The target is the PTS EIIB type-1 domain of the PTS system MurNAc-GlcNAc-specific EIIBC component from Staphylococcus haemolyticus.

Target sequence: QQLAHHILDAVGGIDNVDNIIHCMTRVRLKINNETQVDYPKLKNIEGVLGVIQDERLQIVVGPGTVNEVSAEMVKLSGVQLGE

Starting antibody Fv, numbered sequentially along each chain: VH: EVTLKESGPALVKPTQTLTLTCTFSGFSRSTKGMSFGWIRQPPGKALEWLANINHKDNKFYNPSLKNRLTISKDTSKNQVVLTMTNMDPVDTATYYCARRSISGFDVWGQGTMVTVSS VL: DIQMTQSPSSLSASVGDRVTITCLASEDINAYLAWYQQKPGKAPKLLIYAADNLESGVPSRFSGSGSGTDYTLTISSLQPEDFATYYCQQYYFFLSTFGGGTKVEIK

Predicted structure:
């Protein structure tokens, strides 16, 4: 499916993500440079159910998906899953 | 345009430590916010990945060489540094640095040839 | 460790031929696979990423396919500038593993 890849690409690449955490349905990303996030592209990704711009960029992927997507993002970026 | 250039000694004696430097140039961005890797290629042989360092300074090494490798960034000089201990003639190769992106290694240096010989 | 088995190790072809190169991963890499072209004396050049995405500026005669453990690079109509060595690389982890390479030679 490569949902993690598509999300990371849309948010400006692996180097634009400083920290990854998740909750029950959302991946929460600390973004380094907000101007590199392609919001239209991010919102149109199959499997992205919602995008909320807050202190962190929040991407709703659903409870059955969030753990796998977060783990894949860590693998692709080498960024540790944060607190 | 982003460019990378490897530098270091062309000749190293067995048991010595090799230190290679990769200098990033092009845009105003620094190595601090970028991810890089080192890859080597013995003459006439396949590419072999050595180490990666990401934008958060997390470090990853080829498991077969882990005890011999250290990768780091020197942000004051906009450089990525690879150190490899206990060099042996089998380590003779062209050493490349490359930028790591979500697409793998999208920008490569020209490489630097290192010969390990008495 | 993930091992990448690339085949064939070499092949001979004529201009205009369809060329197919195969890469097998020792475990599922979820299509996080790249293809590189390398000409003698030069650094590798990225052609394909994420199994089937063409890097910017790469001719459309290059295509990639595959999933799971099995991946293929195809050159639909070989050109004189395509004689080179090709490498696959898995990047599913922030670790990397290259295949052994395929040398494409003039027949």
């Amino acid at each position: 499916q490569q949902l993690a890849h598509h999300i990371l690409d849309a948010v400006g690449g692996i180097d634009n993500v400083d920290n990854i955490i998740h909750c029950m349905t959302r991946v929460r990303l600390k973004i380094n440079n907000e101007t590199q996030v392609d919001y239209p592209k991010l919102k149109n990704i199959e499997g992205v159910l919602g995008v909320i711009q807050d202190e962190r960029l929040q991407i709703v992927v659903g409870p059955g998906t969030v753990n796998e997507v977060s783990a894949e993002m860590v693998k692709l970026s080498g960024v540790q899953l944060g607190e | 345009e982003v460019t990378l250039k490897e530098s270091g000694p062309a000749l190293v004696k067995p048991t010595q430590t090799l230190t290679l430097t990769c200098t990033f140039s092009g845009f105003s961005r620094s190595t601090k916010g970028m991810s890089f890797g080192w890859i080597r290629q013995p003459p006439g042989k396949a590419l072999e990945w050595l180490a990666n360092i990401n934008h958060k300074d997390n470090k990853f090494y080829n498991p077969s060489l882990k005890n011999r490798l250290t990768i780091s960034k020197d942000t004051s000089k906009n450089q990525v540094v690879l150190t490899m201990t206990n060099m042996d003639p089998v380590d003779t190769a062209t050493y490349y640095c490359a930028r790591r992106s979500i697409s793998g290694f999208d920008v490569w240096g020209q490489g630097t040839m290192v010969t390990v010989s008495s | 460790d993930i091992q990448m088995t690339q085949s064939p190790s070499s092949l001979s072809a004529s201009v205009g031929d369809r060329v197919t190169i195969t890469c097998l991963a020792s475990e599922d890499i979820n299509a996080y696979l790249a293809w590189y072209q390398q000409k003698p004396g030069k650094a590798p050049k990225l052609l394909i990423y994420a199994a089937d995405n063409l890097e910017s500026g790469v001719p459309s005669r290059f295509s990639g396919s595959g999933s799971g453990t099995d991946y293929t690079l195809t050159i639909s109509s070989l050109q004189p500038e395509d004689f080179a060595t090709y490498y696959c690389q898995q990047y599913y982890f922030f670790l990397s593993t290259f295949g052994g390479g395929t040398k494409v030679e003039i027949k």

All structures and outcomes here are computed rather than measured, so real binding may differ.

## Variant 1

Heavy Gly33Arg + heavy Asn58Arg leaves computed binding about level with the start, which remains the running best. In CDR-H1, Arg33 gains a salt bridge to target Asp18, a hydrogen bond to the target Asp15 backbone and contact with target Asn32. In CDR-H2, Arg58 bonds to the target Gly78 backbone. Heavy Ser35 loses its backbone bond to target Asp15, possibly offsetting these gains.

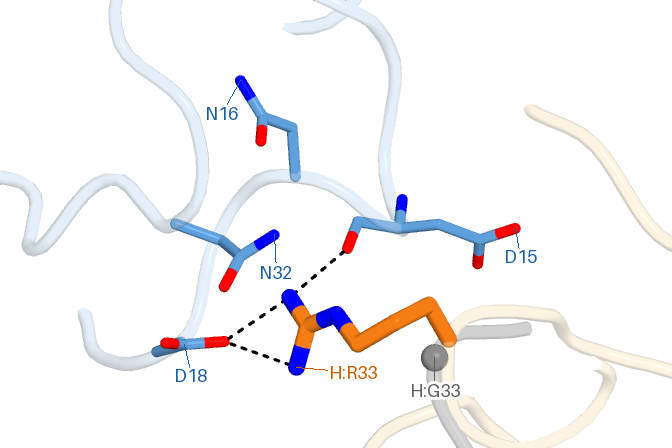
Heavy Gly33Arg, old side chain gray and new orange, with target Asp15, Asn16, Asp18 and Asn32 in blue. Throughout, dashed lines are the polar contacts of just the one model drawn; some don't hold up in repeat predictions, and the text doesn't count them.

## Variant 2

Heavy Lys56Asn + heavy Asn58Arg + light Asn30Ser + light Phe94Met performs about like the running best in silico and is not kept. The new heavy residues bond to the backbone of target Asp18 and Gly78. The light positions give up hydrogen bonds to target Gln2, Glu72 and Lys75, so gains and losses may cancel.

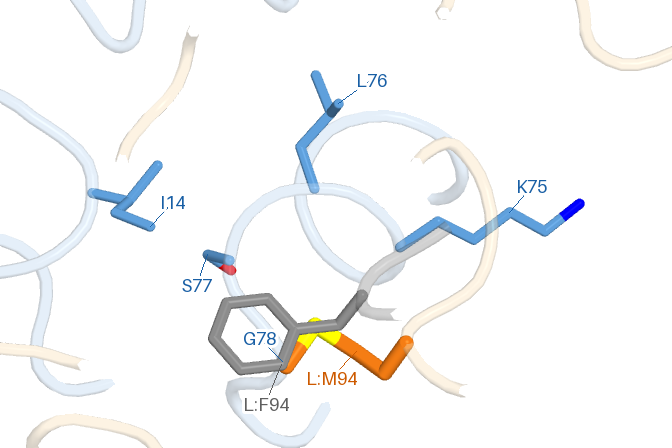
Light Phe94Met with target Ile14, Lys75, Leu76, Ser77 and Gly78.

## Variant 3

With light Ala31Gly + light Asn53Lys, computed binding goes up slightly, giving a new running best. Gly31 in CDR-L1 keeps alanine's backbone bond to target Gln2. Lys53 in CDR-L2 grazes target Gln2, His5 and His6, where asparagine had no lasting contact. These small changes do not clearly explain the gain.

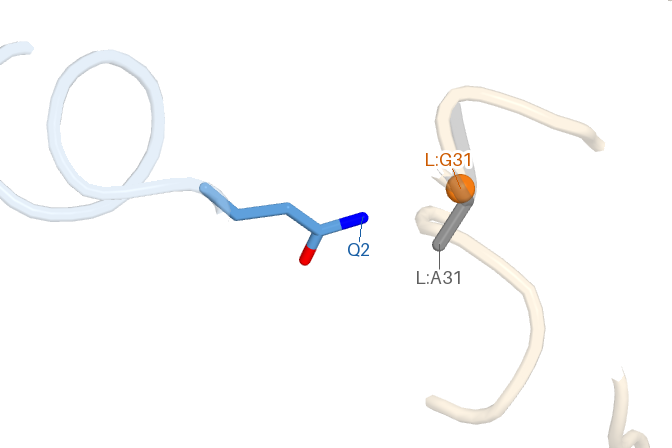
Light Ala31Gly beside target Gln2.

## Variant 4

Heavy Ser35His + heavy His55Asn + heavy Lys56His + light Tyr92Trp is strongly disfavored by the calculation and dropped. No reliable binding geometry emerges. Previously, heavy Ser35 bonded to target Asp15, and heavy His55 to the backbone of target Ile14 and Val17. Disturbing this polar cluster is a plausible cause, though no swap is isolated.

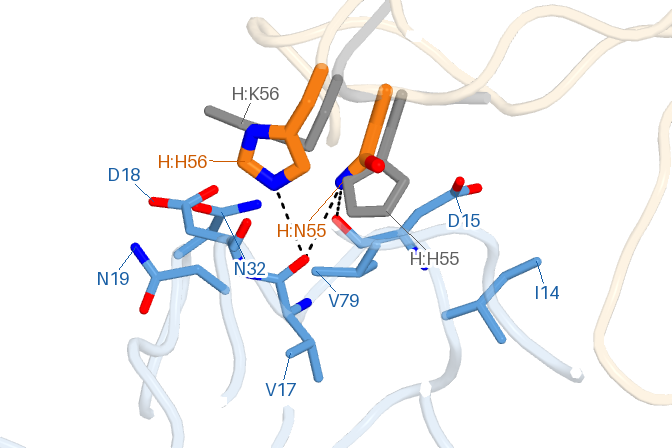
Heavy His55Asn + heavy Lys56His near target Ile14, Asp15, Val17 and Asp18.

## Variant 5

Heavy Ser35Tyr + heavy Asn54Ser + heavy Lys56His + heavy Ser101Phe underperforms badly in silico, and the running best stands. The binder's placement becomes uncertain. Aromatic rings may crowd target Ile14 and Asp15 where small serines sat, and heavy Ser54 may be too short to reproduce asparagine's bonds to the backbone of target Ser77 and Gly78.

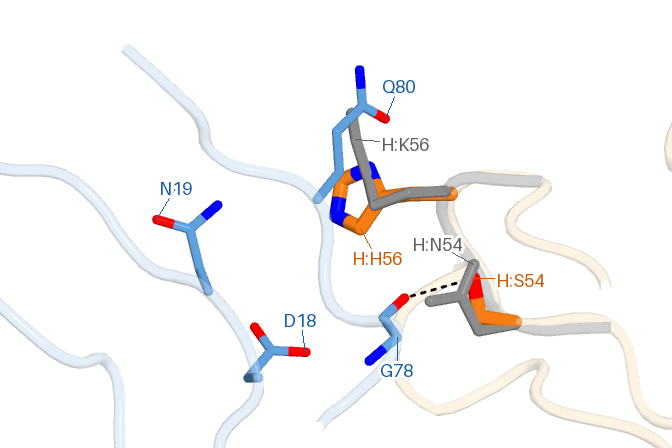
Heavy Lys56His + heavy Asn54Ser near target Asp18, Asn19, Gly78 and Gln80, with the old binder overlaid on the new pose.

## Variant 6

Heavy Asn54Leu + heavy Asn58Thr + light Gly31Ser + light Phe93Gly is predicted to destabilize the complex greatly and is discarded. The new contacts cannot be trusted. Leucine's side chain cannot make the hydrogen bonds of heavy Asn54, and glycine removes the light Phe93 ring that lay against target Lys75. Either loss could contribute.

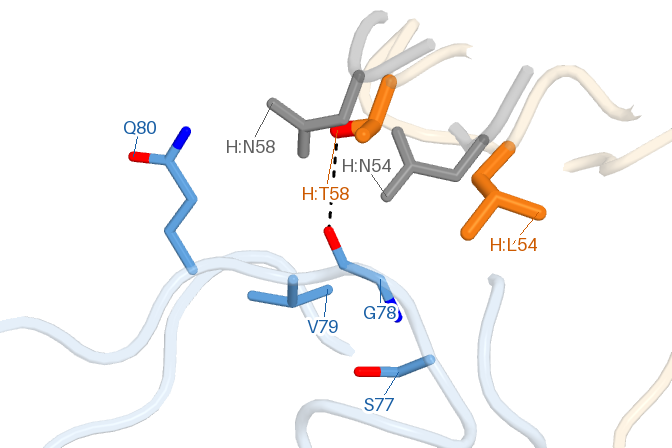
Heavy Asn54Leu + heavy Asn58Thr with target Ser77, Gly78, Val79 and Gln80.

## Variant 7

Light Tyr32Phe + light Phe94Leu sends computed binding sharply down and is not kept. No dependable pose remains. Light Tyr32 loses the hydroxyl that presumably bonded to target Glu72, while leucine replaces a ring resting on target Leu76, Ser77 and Gly78. Both swaps look conservative, and their effects cannot be separated.

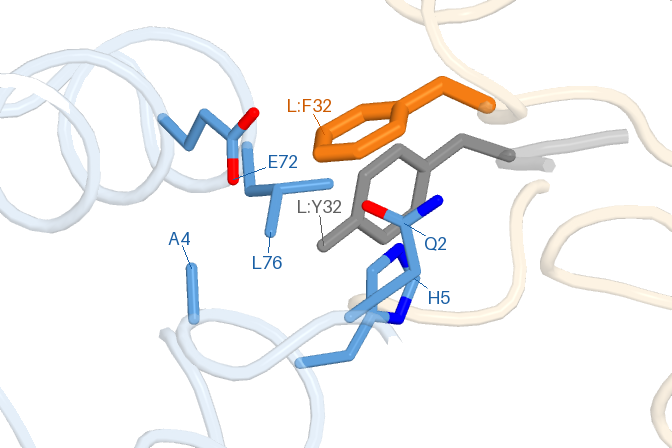
Light Tyr32Phe among target Gln2, Ala4, His5, Glu72 and Leu76.

## Variant 8

Light Tyr92Thr + light Phe93Ile outperforms the running best in silico and replaces it. In CDR-L3, Thr92 still touches target Lys75 but loses tyrosine's bond to it and contact with target Glu72. Ile93 takes over the backbone bond to target Lys75 from light Phe94 and settles against target Leu76 and Ser77. Smaller side chains may let this loop seat better.

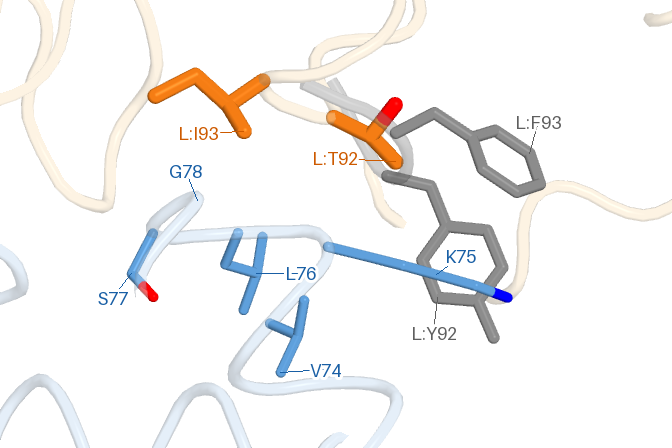
Light Phe93Ile + light Tyr92Thr along target Val74 through Gly78, with the old binder overlaid on the new pose.

## Variant 9

The calculation strongly disfavors heavy Ser35Met + heavy His55Phe + heavy Asn58His + heavy Ile102Leu, which is dropped. The binder cannot be placed reliably. Phenylalanine lacks the ring nitrogens that let histidine bond to the backbone of target Ile14 and Val17, and methionine may be too long for the space beside target Asp15.

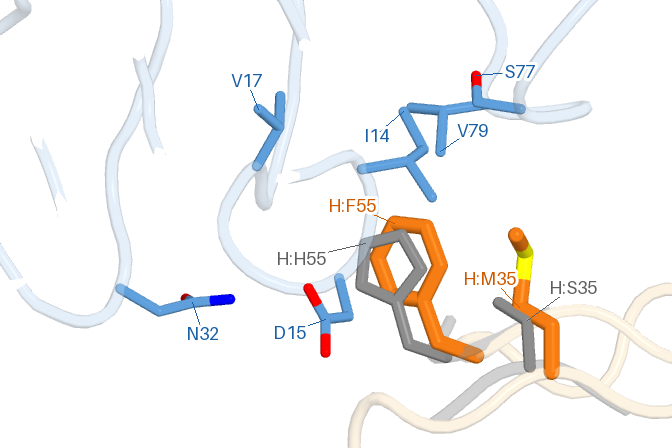
Heavy His55Phe + heavy Ser35Met near target Ile14, Asp15, Val17 and Ser77.

## Variant 10

Heavy Gly33Arg + heavy Ser35Asn + heavy Ile102Leu + light Phe94Met is predicted to stabilize the complex and becomes the running best. Heavy Arg33 again engages target Asp15, Asp18 and Asn32, bringing positive charge to an acidic patch. Leu102 in CDR-H3 keeps contact with target His5, Leu8 and Ile14, trading target Leu76 for Asp9. Light Met94 reclaims the backbone bond to target Lys75.

Heavy Asn35 loses serine's bond to target Asp15, so that bond appears dispensable. The other three swaps each appeared in variants that brought no gain, so the credit belongs to the combination.

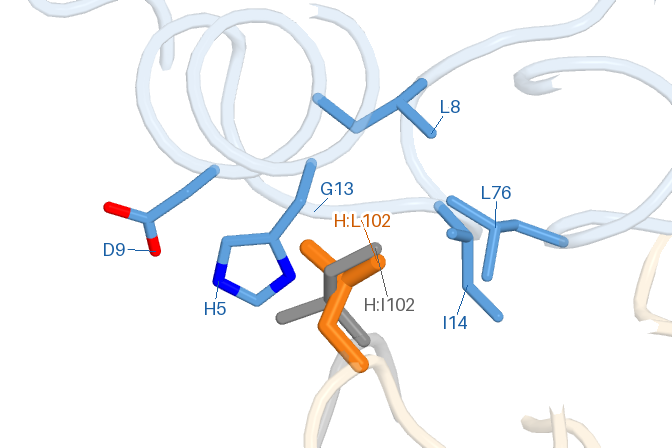
Heavy Ile102Leu with target His5, Leu8, Asp9, Ile14 and Leu76.

## Variant 11

With heavy Arg29Leu + heavy Lys56Asn + light Gly31Ser + light Thr92Phe, computed binding goes down, and the running best holds. Leucine removes the salt bridge from heavy Arg29 to target Asp15. Light Phe92 lies against target Glu72 and Lys75, but light Met94 loses its backbone bond to the latter. These polar losses may outweigh the added contacts.

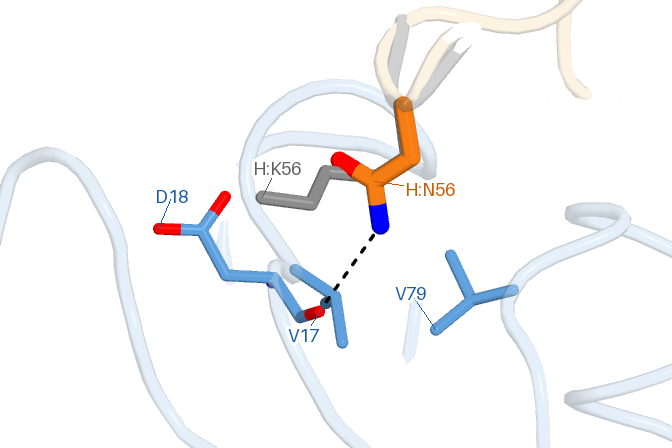
Heavy Lys56Asn beside target Val17, Asp18 and Val79.

## Variant 12

Heavy Arg33Asn + light Ala50Leu makes little difference to computed binding and is not carried forward. The salt bridge to target Asp18 disappears, while light Leu50 reaches target Gln2 and His5, and heavy Ser30 bonds to target Asn33 and Gln36. Either these gains compensate or the arginine contributes less than its contacts suggest.

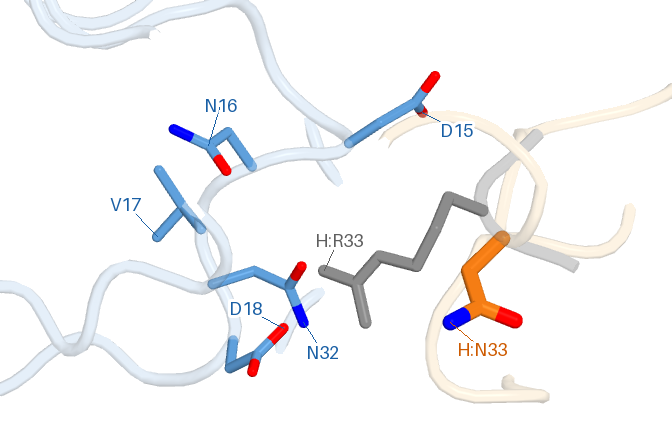
Heavy Arg33Asn with target Asp15 through Asp18 and Asn32.

## Variant 13

Heavy Lys56Val + light Tyr32Asn underperforms in silico and is set aside. Valine only brushes target Asp18, where lysine rested. Light Asn32 still bonds to target Glu72 but loses the ring's packing against target Gln2, His5 and Leu76, and neighboring backbone bonds to target Gln2 vanish. The hydrogen bond alone seems insufficient, although valine may share the blame.

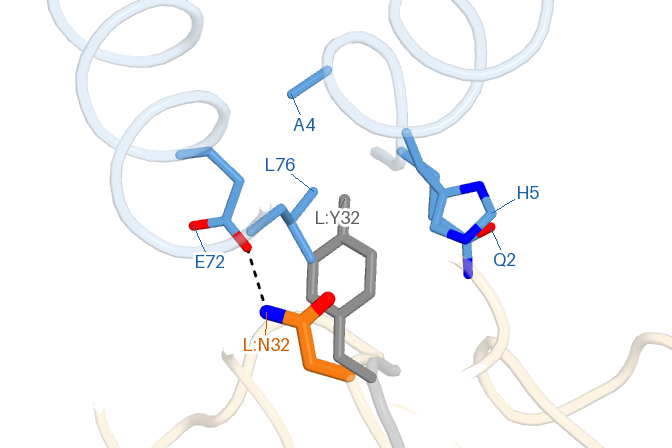
Light Tyr32Asn among target Gln2, Ala4, His5, Glu72 and Leu76.

## Variant 14

Heavy His55Phe + heavy Ser101Tyr + light Ala50Tyr + light Thr92Leu is heavily disfavored by the calculation, leaving the running best unchanged. No convincing arrangement of the complex emerges. Losing histidine's bonds to the target backbone is again a suspect, and the tyrosines may crowd target Ile14 and Gln2.

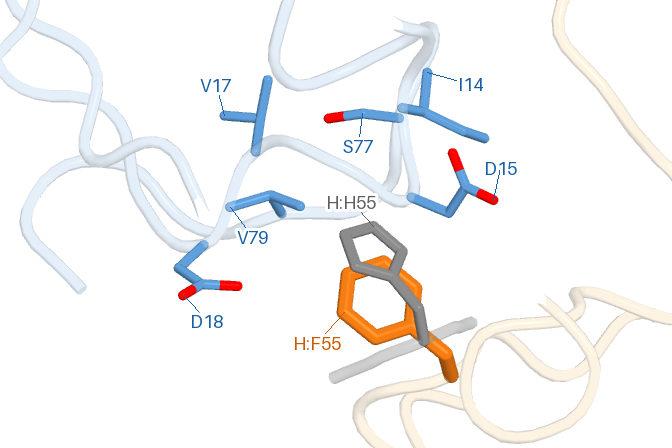
Heavy His55Phe near target Ile14, Asp15, Val17 and Asp18.

## The resulting design

Variant 10 is the overall best and far outperforms the start in silico. It carries heavy Gly33Arg + Ser35Asn + Ile102Leu and light Ala31Gly + Asn53Lys + Tyr92Thr + Phe93Ile + Phe94Met, and its interface is predicted with confidence.

Final sequence: VH: EVTLKESGPALVKPTQTLTLTCTFSGFSRSTKRMNFGWIRQPPGKALEWLANINHKDNKFYNPSLKNRLTISKDTSKNQVVLTMTNMDPVDTATYYCARRSLSGFDVWGQGTMVTVSS VL: DIQMTQSPSSLSASVGDRVTITCLASEDINGYLAWYQQKPGKAPKLLIYAADKLESGVPSRFSGSGSGTDYTLTISSLQPEDFATYYCQQYTIMLSTFGGGTKVEIK

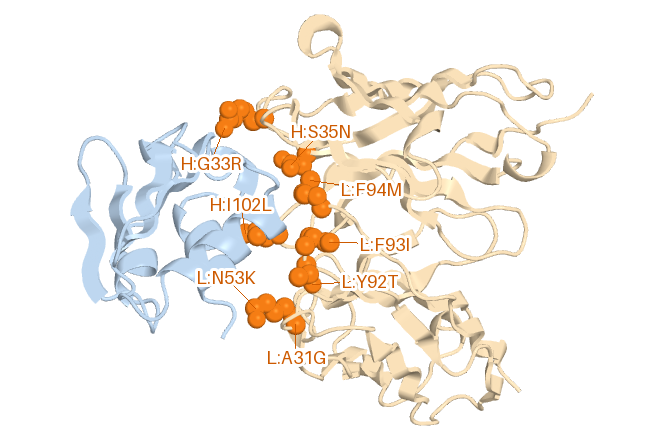
The whole final complex, target pale blue and binder pale orange, with side chains that differ from the start as orange spheres.

## What this target wants

Every variant combines swaps, so preferences at single positions are inferred. On the heavy chain, the predictions favor Asn54 and His55 as hydrogen-bond partners for the target backbone, and an aliphatic residue at 102 against target Leu8 and Ile14. Basic residues at heavy 29 and 56 suit target Asp15 and Asp18, while heavy Arg33 appears replaceable.

On the light chain, they favor Tyr32, which offers both a ring for packing and a bond to target Glu72. They also favor Thr92, Ile93 and Met94 over an all-aromatic stretch, with the loop keeping a backbone bond to target Lys75.

The predictions argue against bulky residues at heavy 35 or 101 and against replacing heavy Asn54, heavy His55 or light Tyr32.